The target is a WbuC family cupin fold metalloprotein from Candidatus Gottesmanbacteria.

Target sequence: MLKKIDSNLINKIIFDSQTAPRRRARSNFHQNNEIIQRMVVAFQKDAYIQPHKHQNPDKLEVFICLKGRFLAICFDTSGAIIDHAVFGEKEKIRGIEVSPRLYHTFWPLENDSVIYEVIEGPYDSKTHKKFAAWAPSEEEREKSLEYMDMVKKKLKIIV

Starting antibody Fv, numbered sequentially along each chain: VH: QVHLVQSGAEVKEPGSSVTVSCKASGGTLKLPIISWVRQAPGQGLEWMGGISRFPDFQTSAQRFQGRVTFTADESTTTVYMDLSSLRSDDTAVYYCARVRFSDSSSSSPHDGSYLDSWGQGTLVTVSS VL: EIVMTQSPATLSLSSGERATLSCRASRSDSNNVAWYQQKPGQAPRLLIYDTSNLATGFSARFAGSGSGTEFTLTISSLQSEDSAIYYCQQSQPGLKTTFGQGTKVEIK

Predicted starting complex, target first:
Amino acid sequence: MLKKIDSNLINKIIFDSQTAPRRRARSNFHQNNEIIQRMVVAFQKDAYIQPHKHQNPDKLEVFICLKGRFLAICFDTSGAIIDHAVFGEKEKIRGIEVSPRLYHTFWPLENDSVIYEVIEGPYDSKTHKKFAAWAPSEEEREKSLEYMDMVKKKLKIIV
Amino acid sequence: QVHLVQSGAEVKEPGSSVTVSCKASGGTLKLPIISWVRQAPGQGLEWMGGISRFPDFQTSAQRFQGRVTFTADESTTTVYMDLSSLRSDDTAVYYCARVRFSDSSSSSPHDGSYLDSWGQGTLVTVSS
Amino acid sequence: EIVMTQSPATLSLSSGERATLSCRASRSDSNNVAWYQQKPGQAPRLLIYDTSNLATGFSARFAGSGSGTEFTLTISSLQSEDSAIYYCQQSQPGLKTTFGQGTKVEIK
Repeated sequence: MLKKIDSNLINKIIFDSQTAPRRRARSNFHQNNEIIQRMVVAFQKDAYIQPHKHQNPDKLEVFICLKGRFLAICFDTSGAIIDHAVFGEKEKIRGIEVSPRLYHTFWPLENDSVIYEVIEGPYDSKTHKKFAAWAPSEEEREKSLEYMDMVKKKLKIIV
Repeated sequence: QVHLVQSGAEVKEPGSSVTVSCKASGGTLKLPIISWVRQAPGQGLEWMGGISRFPDFQTSAQRFQGRVTFTADESTTTVYMDLSSLRSDDTAVYYCARVRFSDSSSSSPHDGSYLDSWGQGTLVTVSS
Repeated sequence: EIVMTQSPATLSLSSGERATLSCRASRSDSNNVAWYQQKPGQAPRLLIYDTSNLATGFSARFAGSGSGTEFTLTISSLQSEDSAIYYCQQSQPGLKTTFGQGTKVEIK
């Protein structure tokens, strides 16, 4: 059977993200034991994804923007920014790929932003992500908002 | 590690209201995200609702909507559950519990929540 | 709305036997499942989070597994202190939480 990313699914996860403590919500097309994991994720503009990498196991990640806009960032091991891109539904860049072992993040630039994400599986919560110690954790809400603002200003991102 | 301490047992008349407090301590500060779960005698666990302060919102299970309210006092790191229009089938042990998330990033294929620290429970008895 | 259905309602086994507890979700969405142990007169304790991660303070005799709509808690060699009621749990956005009705484990 075809699994469809339709307006009803997108609208549902957008609504869920508006009322979620983490300011995001997703719908998975996979089970955790699958080798190809596929999901749609909706975000509000104040959602924060801590810079992280996928290492041991190494995992390739792909993001395609379905709605809105995102800032993608790559970092070296010290937290210095080495690459970035704005990608979006109406941007020249519609999606990005992230190599394994590379510290990266992405942040929504608009409310109600939606991505389609593909990542190698299987999922194991103990090994899935290695978080960057030089960045605030998601639970440090005030610091994470300040950090995103500082990085966006450094990169001269038009919000 | 967060510790949750609840207020003591209460005996209430039908039609009255009850307030149960849940004080968080031993953790890192900020008021944690709290869910409330009750358990009637000999019954299973029933989620009632919860409160978050960052972002600021609360939610309740549909069967309690209009009767339950959650409030928080950040200065004392205490959350309150107010349940009104009590009836005999509200007799239960009421628990508060801290909400944690499986993954701190939204790009994870896995983004569920669980209750890692529980208060000791507060027995509320509604007599006739 | 996700409904969590546990089976069996009661599991009576001898000490040392392998216990298998089942939890079925009404919807397949690669959801997390947590398991809680509750002894008489006590609050529930988190036992398993994220389907298979063992919480601090529990023996490796406890293992969680599953995917899709089917989830399992196993106790590899049942001990007397394992007598308790076990609840599975799944969450939805906005703090919404659903518990199974529980499986009582008792030693013959």

All structures and outcomes here were computed rather than measured, and real binding may differ.

## Design 1

Introduced together, VH P55W and S107I with VL P93N and G94M were a large setback for predicted binding. In the parent, VH Pro55 lay against target Pro21 and Arg23, VH Ser107 against target Phe106, and VL Pro93 against target Asp16, while VL Gly94 grazed target residues 19–21. The variant could not be placed reliably. Larger side chains may have crowded these sites, but no single replacement could be blamed.

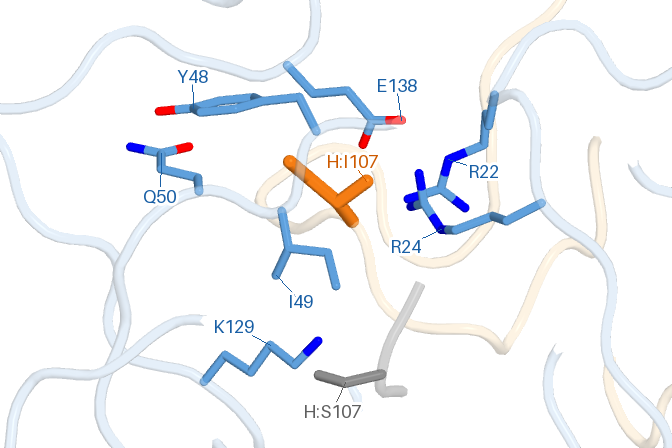
VH S107I laid onto the parent's pose near target Arg22, Arg24 and Ile49, with the old side chain gray, the new orange and the target blue. Here and below, any dashes link polar atoms that lie close in one sampled model; a bond that most other predictions lack is treated as absent in the text.

## Design 2

Predicted binding after VH D103Y, S104F and P109V with VL S30H was much weaker. VH Asp103 had formed a salt bridge with target Lys129, and both it and VH Ser104 made backbone hydrogen bonds to target Arg22. VH Pro109 and VL Ser30 had both contacted target Asn28 and His30. No dependable pose emerged, perhaps because bulkier residues disturbed this close polar fit.

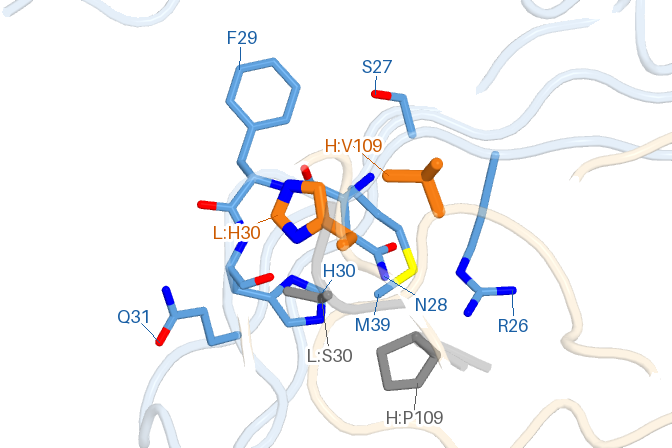
VH P109V and VL S30H laid onto the parent's pose near target Arg26, Asn28 and His30.

## Design 3

The VH S113D variant seemed, in the model, to bind about as strongly as the parent, which was retained. Neither side chain at this CDR-H3 position steadily touched the target, which probably explains why the added charge mattered little.

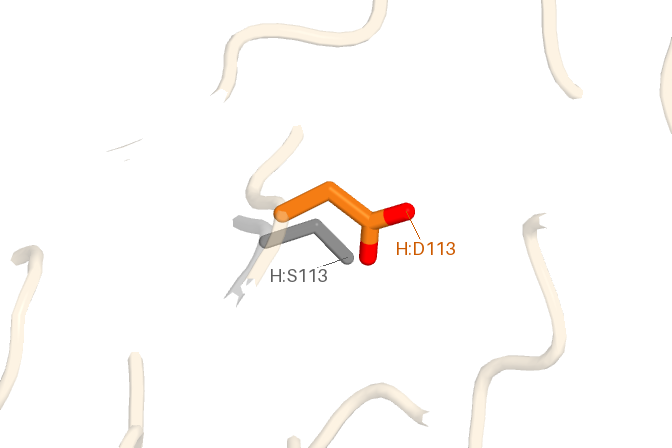
VH S113D, with no target residue close enough to draw.

## Design 4

The VH D111I variant was predicted to bind much worse. In CDR-H3, VH Asp111 had formed salt bridges with target Arg22 and Arg26, and with isoleucine there the complex became uncertain. A hydrocarbon side chain cannot balance arginine's positive charge, so this lone replacement suggested that the carboxylate was an anchor.

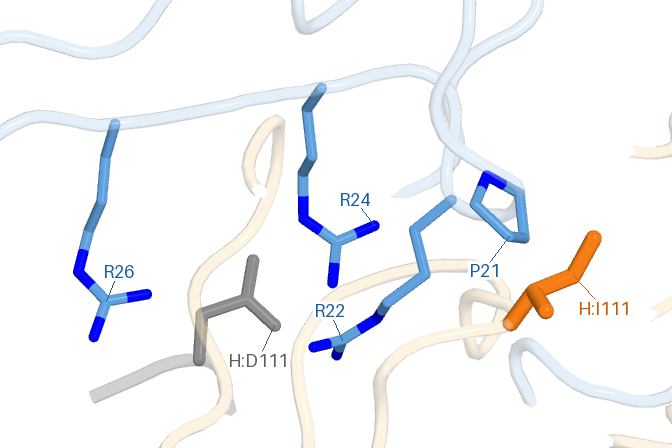
VH D111I laid onto the parent's pose near target Arg22 and Arg26.

## Design 5

For VH D103E and D111G with VL D29S and L95I, the computed outcome was strongly negative, and no trustworthy pose was found. VL Asp29 had made no steady contact, while VL Leu95 had rested on target Pro21. Glutamate preserved the charge at VH 103, but glycine removed it at VH 111. That loss was a plausible cause, given design 4, though the others may have contributed.

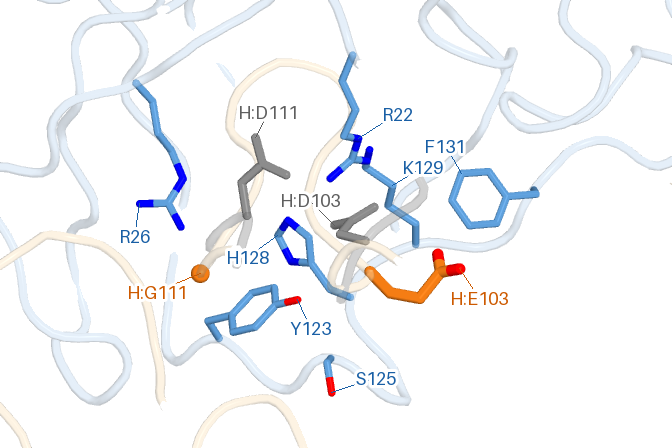
VH D103E and D111G near target Arg22, Arg26 and Lys129.

## Design 6

With VH S52N, F54L and P109S plus VL K96R, predicted binding improved, and this design became the parent. The pose shifted. In CDR-H2, VH Asn52 settled against target Pro21, which serine had only brushed. VH Leu54 kept phenylalanine's contact with target Arg141, adding a backbone hydrogen bond to it and packing against target Glu142.

VH Ser109 retained a backbone hydrogen bond to target Arg26 but gave up proline's broad contacts, including target His30, Met39 and Tyr123. VL 96 stayed free of steady contacts. A closer CDR-H2 fit may have outweighed the losses, although no replacement was tested alone.

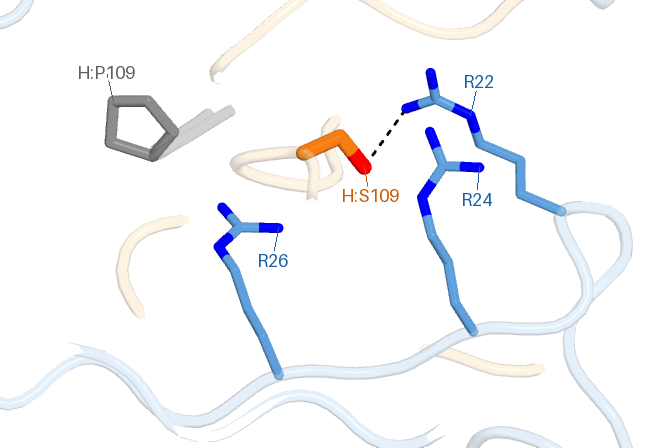
VH P109S near target Arg22, Arg24 and Arg26, with the old binder laid onto the new pose.

## Design 7

Introduced alone, VH P55R was a major setback for predicted binding and left the pose unresolved. VH Pro55 had leaned on target Arg23. Arginine may have been too large, been repelled by that positive neighbor, or loosened a CDR-H2 shape that proline maintained.

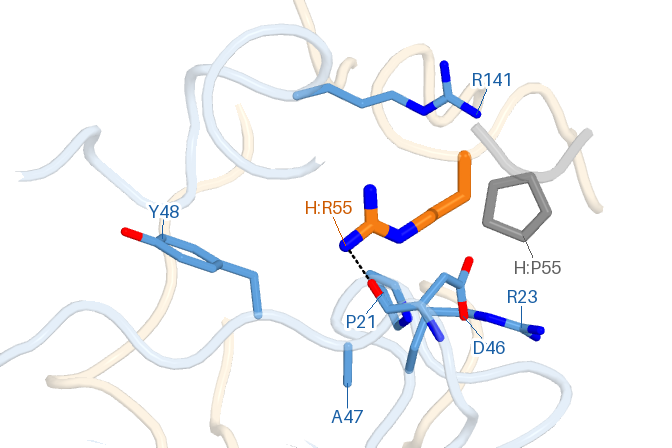
VH P55R near target Pro21, Arg23 and Arg141.

## Design 8

Modelled binding after VL P93S was stronger, and the replacement was carried forward. In CDR-L3, proline had touched target Asp16, whereas serine lay against target Ala25. Elsewhere, VH Ser104 gained a hydrogen bond to target Tyr123, and VL Asp50 lost one to target Ser125. A small residue without proline's backbone constraint may have let the loops settle better.

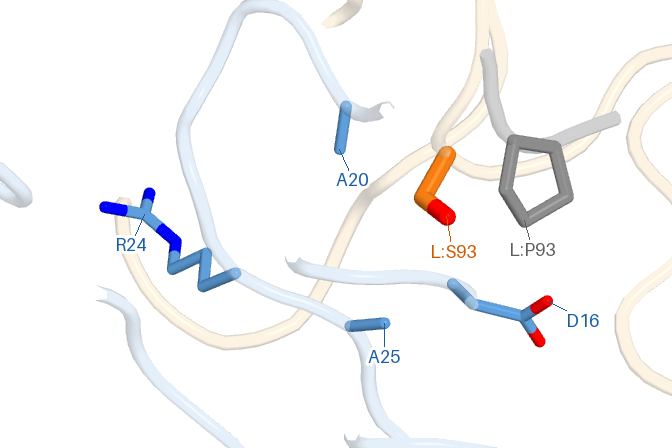
VL P93S near target Asp16 and Ala25.

## Design 9

The variant with VH N52L, R100K and S113N plus VL R96K was expected to bind far less strongly than the parent. VH Leu52 still met target Pro21, VH Lys100 kept the salt bridge to target Glu139, and the other two positions still lacked steady contacts. However, the pose moved, separating VH Phe57 from target Ala20 and breaking the bond between VH Ser104 and target Tyr123. Other polar contacts formed, so the contacts did not fully explain the drop.

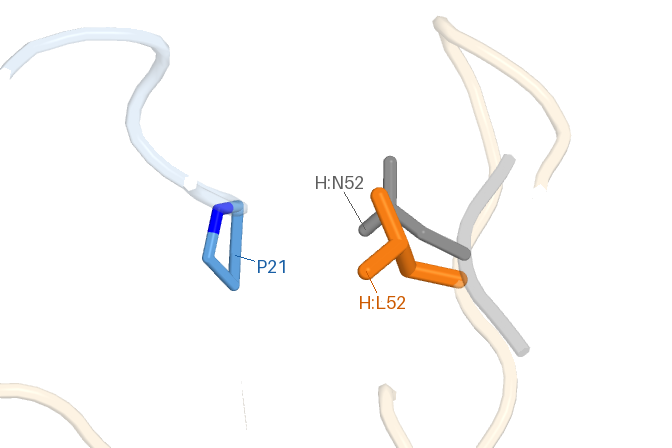
VH N52L beside target Pro21.

## Design 10

The VH T28S variant was predicted to bind about as well as the parent and was not adopted. Neither residue at this CDR-H1 position held a target contact. VH Lys30 regained a salt bridge to target Glu142, and VL Asp50 its hydrogen bond to target Ser125, without evident benefit.

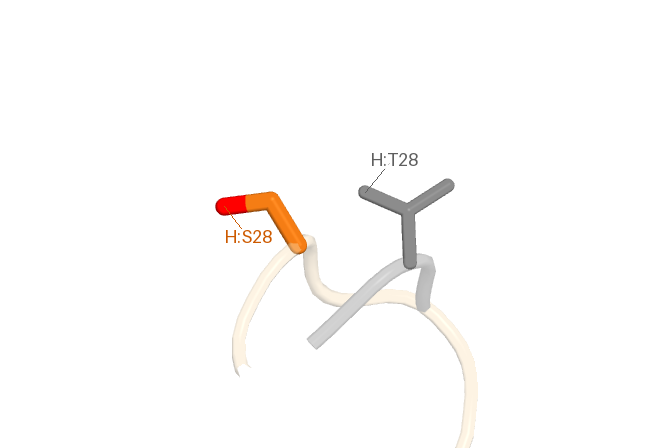
VH T28S, with no target residue near enough to show.

## Design 11

For VH F101R, S104K, S107Q and H110Y, the computed outcome was sharply negative, with no credible placement. In the parent's CDR-H3, VH Phe101 covered target Pro21 and Arg22, VH Ser104 and His110 engaged target Tyr123, and VH Ser107 and His110 made backbone hydrogen bonds to target Arg24 and Arg26, respectively. Added bulk and positive charge probably suited this arginine-rich surface poorly.

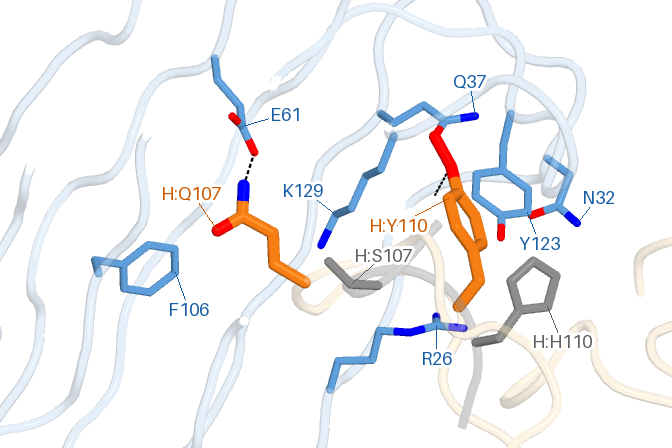
VH S107Q and H110Y near target Arg26, Tyr123 and Lys129.

## Design 12

With VH S108T, predicted binding held, and the parent stayed. Serine's backbone hydrogen bond to target Arg26 gave way to packing against target Ile119 and a hydrogen bond to target His128. Threonine keeps a hydroxyl and adds a methyl group, and the exchange of contacts appeared roughly even.

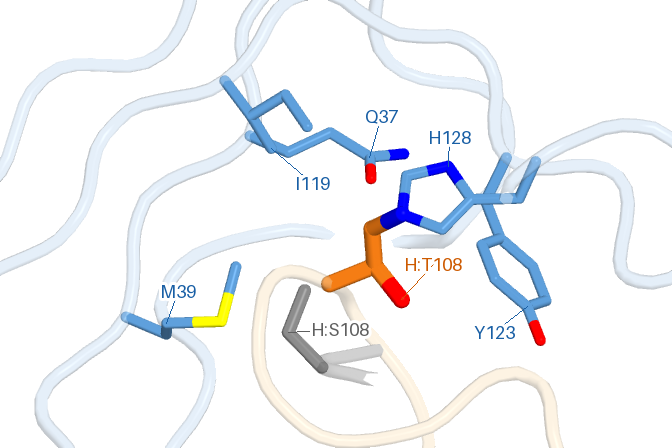
VH S108T near target Ile119 and His128, with the old binder laid onto the new pose.

## Design 13

Together, VH I33L, D103L, S106V and D111M were a large setback for modelled binding. In a shifted pose, VH Leu33 gained packing against target Pro21, and VH Val106 against target Ile49. VH Leu103 removed a negative charge that had sat near target Glu138. VH Met111 lay along target Arg24, Ala25 and Arg26 but lost aspartate's salt bridge to the last of these. As design 4 had hinted, hydrophobic packing seemed a poor substitute for that charge pair.

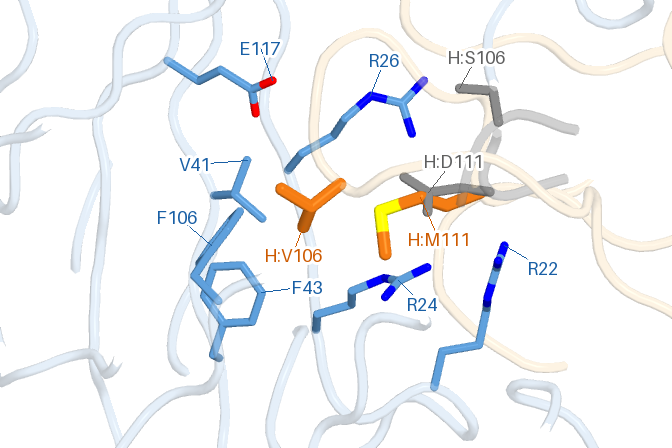
VH S106V and D111M near target Arg22, Arg24 and Arg26, with the old binder laid onto the new pose.

## Design 14

Predicted binding after VH S104G, S105F, S106H and S109R was weaker. VH Gly104 lost the hydrogen bond to target Tyr123, and VH Phe105 only skimmed target Lys129. VH His106 reached target Tyr123, while VH Arg109 hydrogen-bonded to target Arg26, His30 and Gln37. The new contacts may not have repaid the lost hydroxyl or the altered loop, but the cause was not isolated.

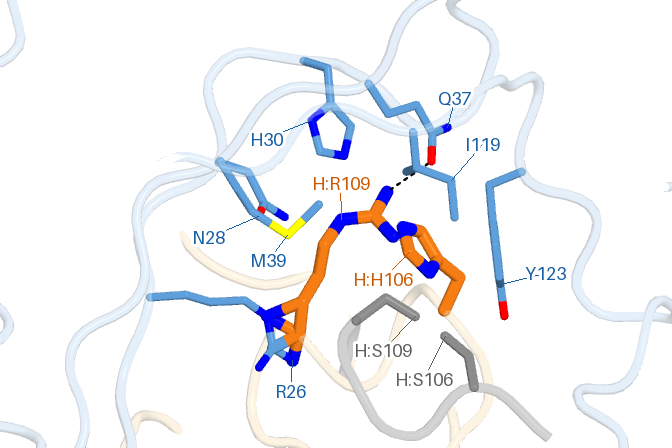
VH S106H and S109R near target Arg26, His30, Gln37 and Tyr123.

## Design 15

The variant with VH T28S, R100K and H110F plus VL S93P was expected to bind far less strongly than the parent. VH Lys100 still paired with target Glu139, and VH T28S had been neutral alone. As the pose shifted, VH Phe110 lost histidine's contacts with target Arg26 and Tyr123, VL Pro93 left target Ala25, and VH Phe57 left target Thr19 and Ala20. Undoing design 8 probably contributed, as may the loss of histidine's polar ring.

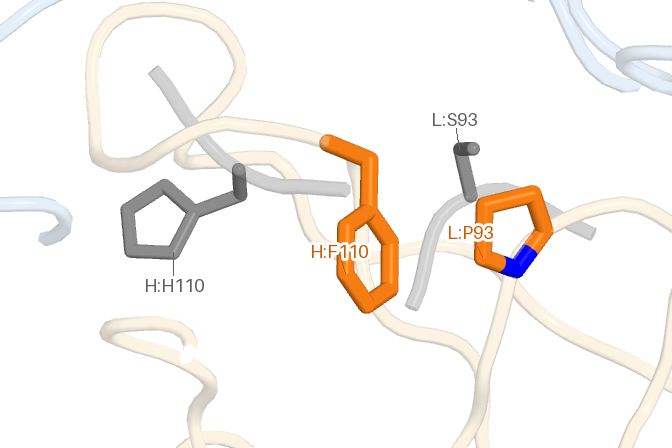
VH H110F and VL S93P, with the old binder laid onto the new pose and no target residue close enough to draw.

## The resulting binder and the target's preferences

Design 8 was the best overall, carrying VH S52N, F54L and P109S with VL P93S and K96R. It had a confidently modelled interface and was predicted to bind far better than the starting antibody.

Final sequence: VH: QVHLVQSGAEVKEPGSSVTVSCKASGGTLKLPIISWVRQAPGQGLEWMGGINRLPDFQTSAQRFQGRVTFTADESTTTVYMDLSSLRSDDTAVYYCARVRFSDSSSSSSHDGSYLDSWGQGTLVTVSS VL: EIVMTQSPATLSLSSGERATLSCRASRSDSNNVAWYQQKPGQAPRLLIYDTSNLATGFSARFAGSGSGTEFTLTISSLQSEDSAIYYCQQSQSGLRTTFGQGTKVEIK

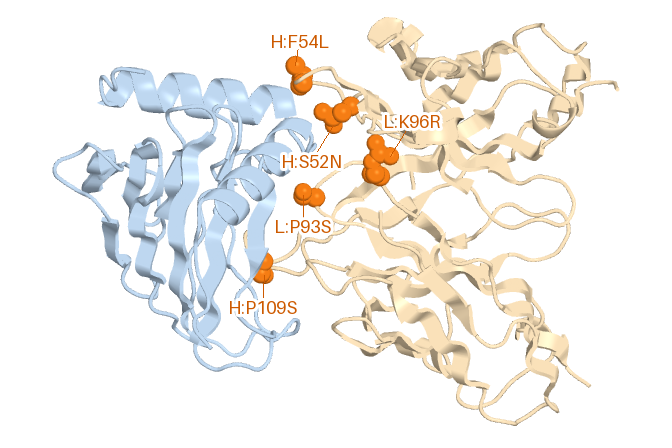
The final complex, with the target pale blue, the binder pale orange and side chains that differ from the start as orange spheres.

The predictions favored a CDR-H3 matched to the target's charges, with acidic VH Asp111 against target Arg26 and basic VH Arg100 against target Glu139. They favored small polar residues at VH 104, 107 and 108, along with VH His110, for hydrogen bonds to target Arg24, Arg26 and Tyr123.

Around target Pro21, the preferred design packed VH Asn52, Phe57 and Phe101 with VL Leu95. VH Leu54 met target Arg141 and Glu142, compact VH Pro55 met target Arg23, and small VL Ser93 met target Ala25.

Single replacements supported serine over proline at VL 93 and argued against isoleucine at VH 111 or arginine at VH 55. Grouped replacements suggested, less firmly, avoiding bulky or positive additions to CDR-H3. Extra contacts alone did not ensure better predicted binding.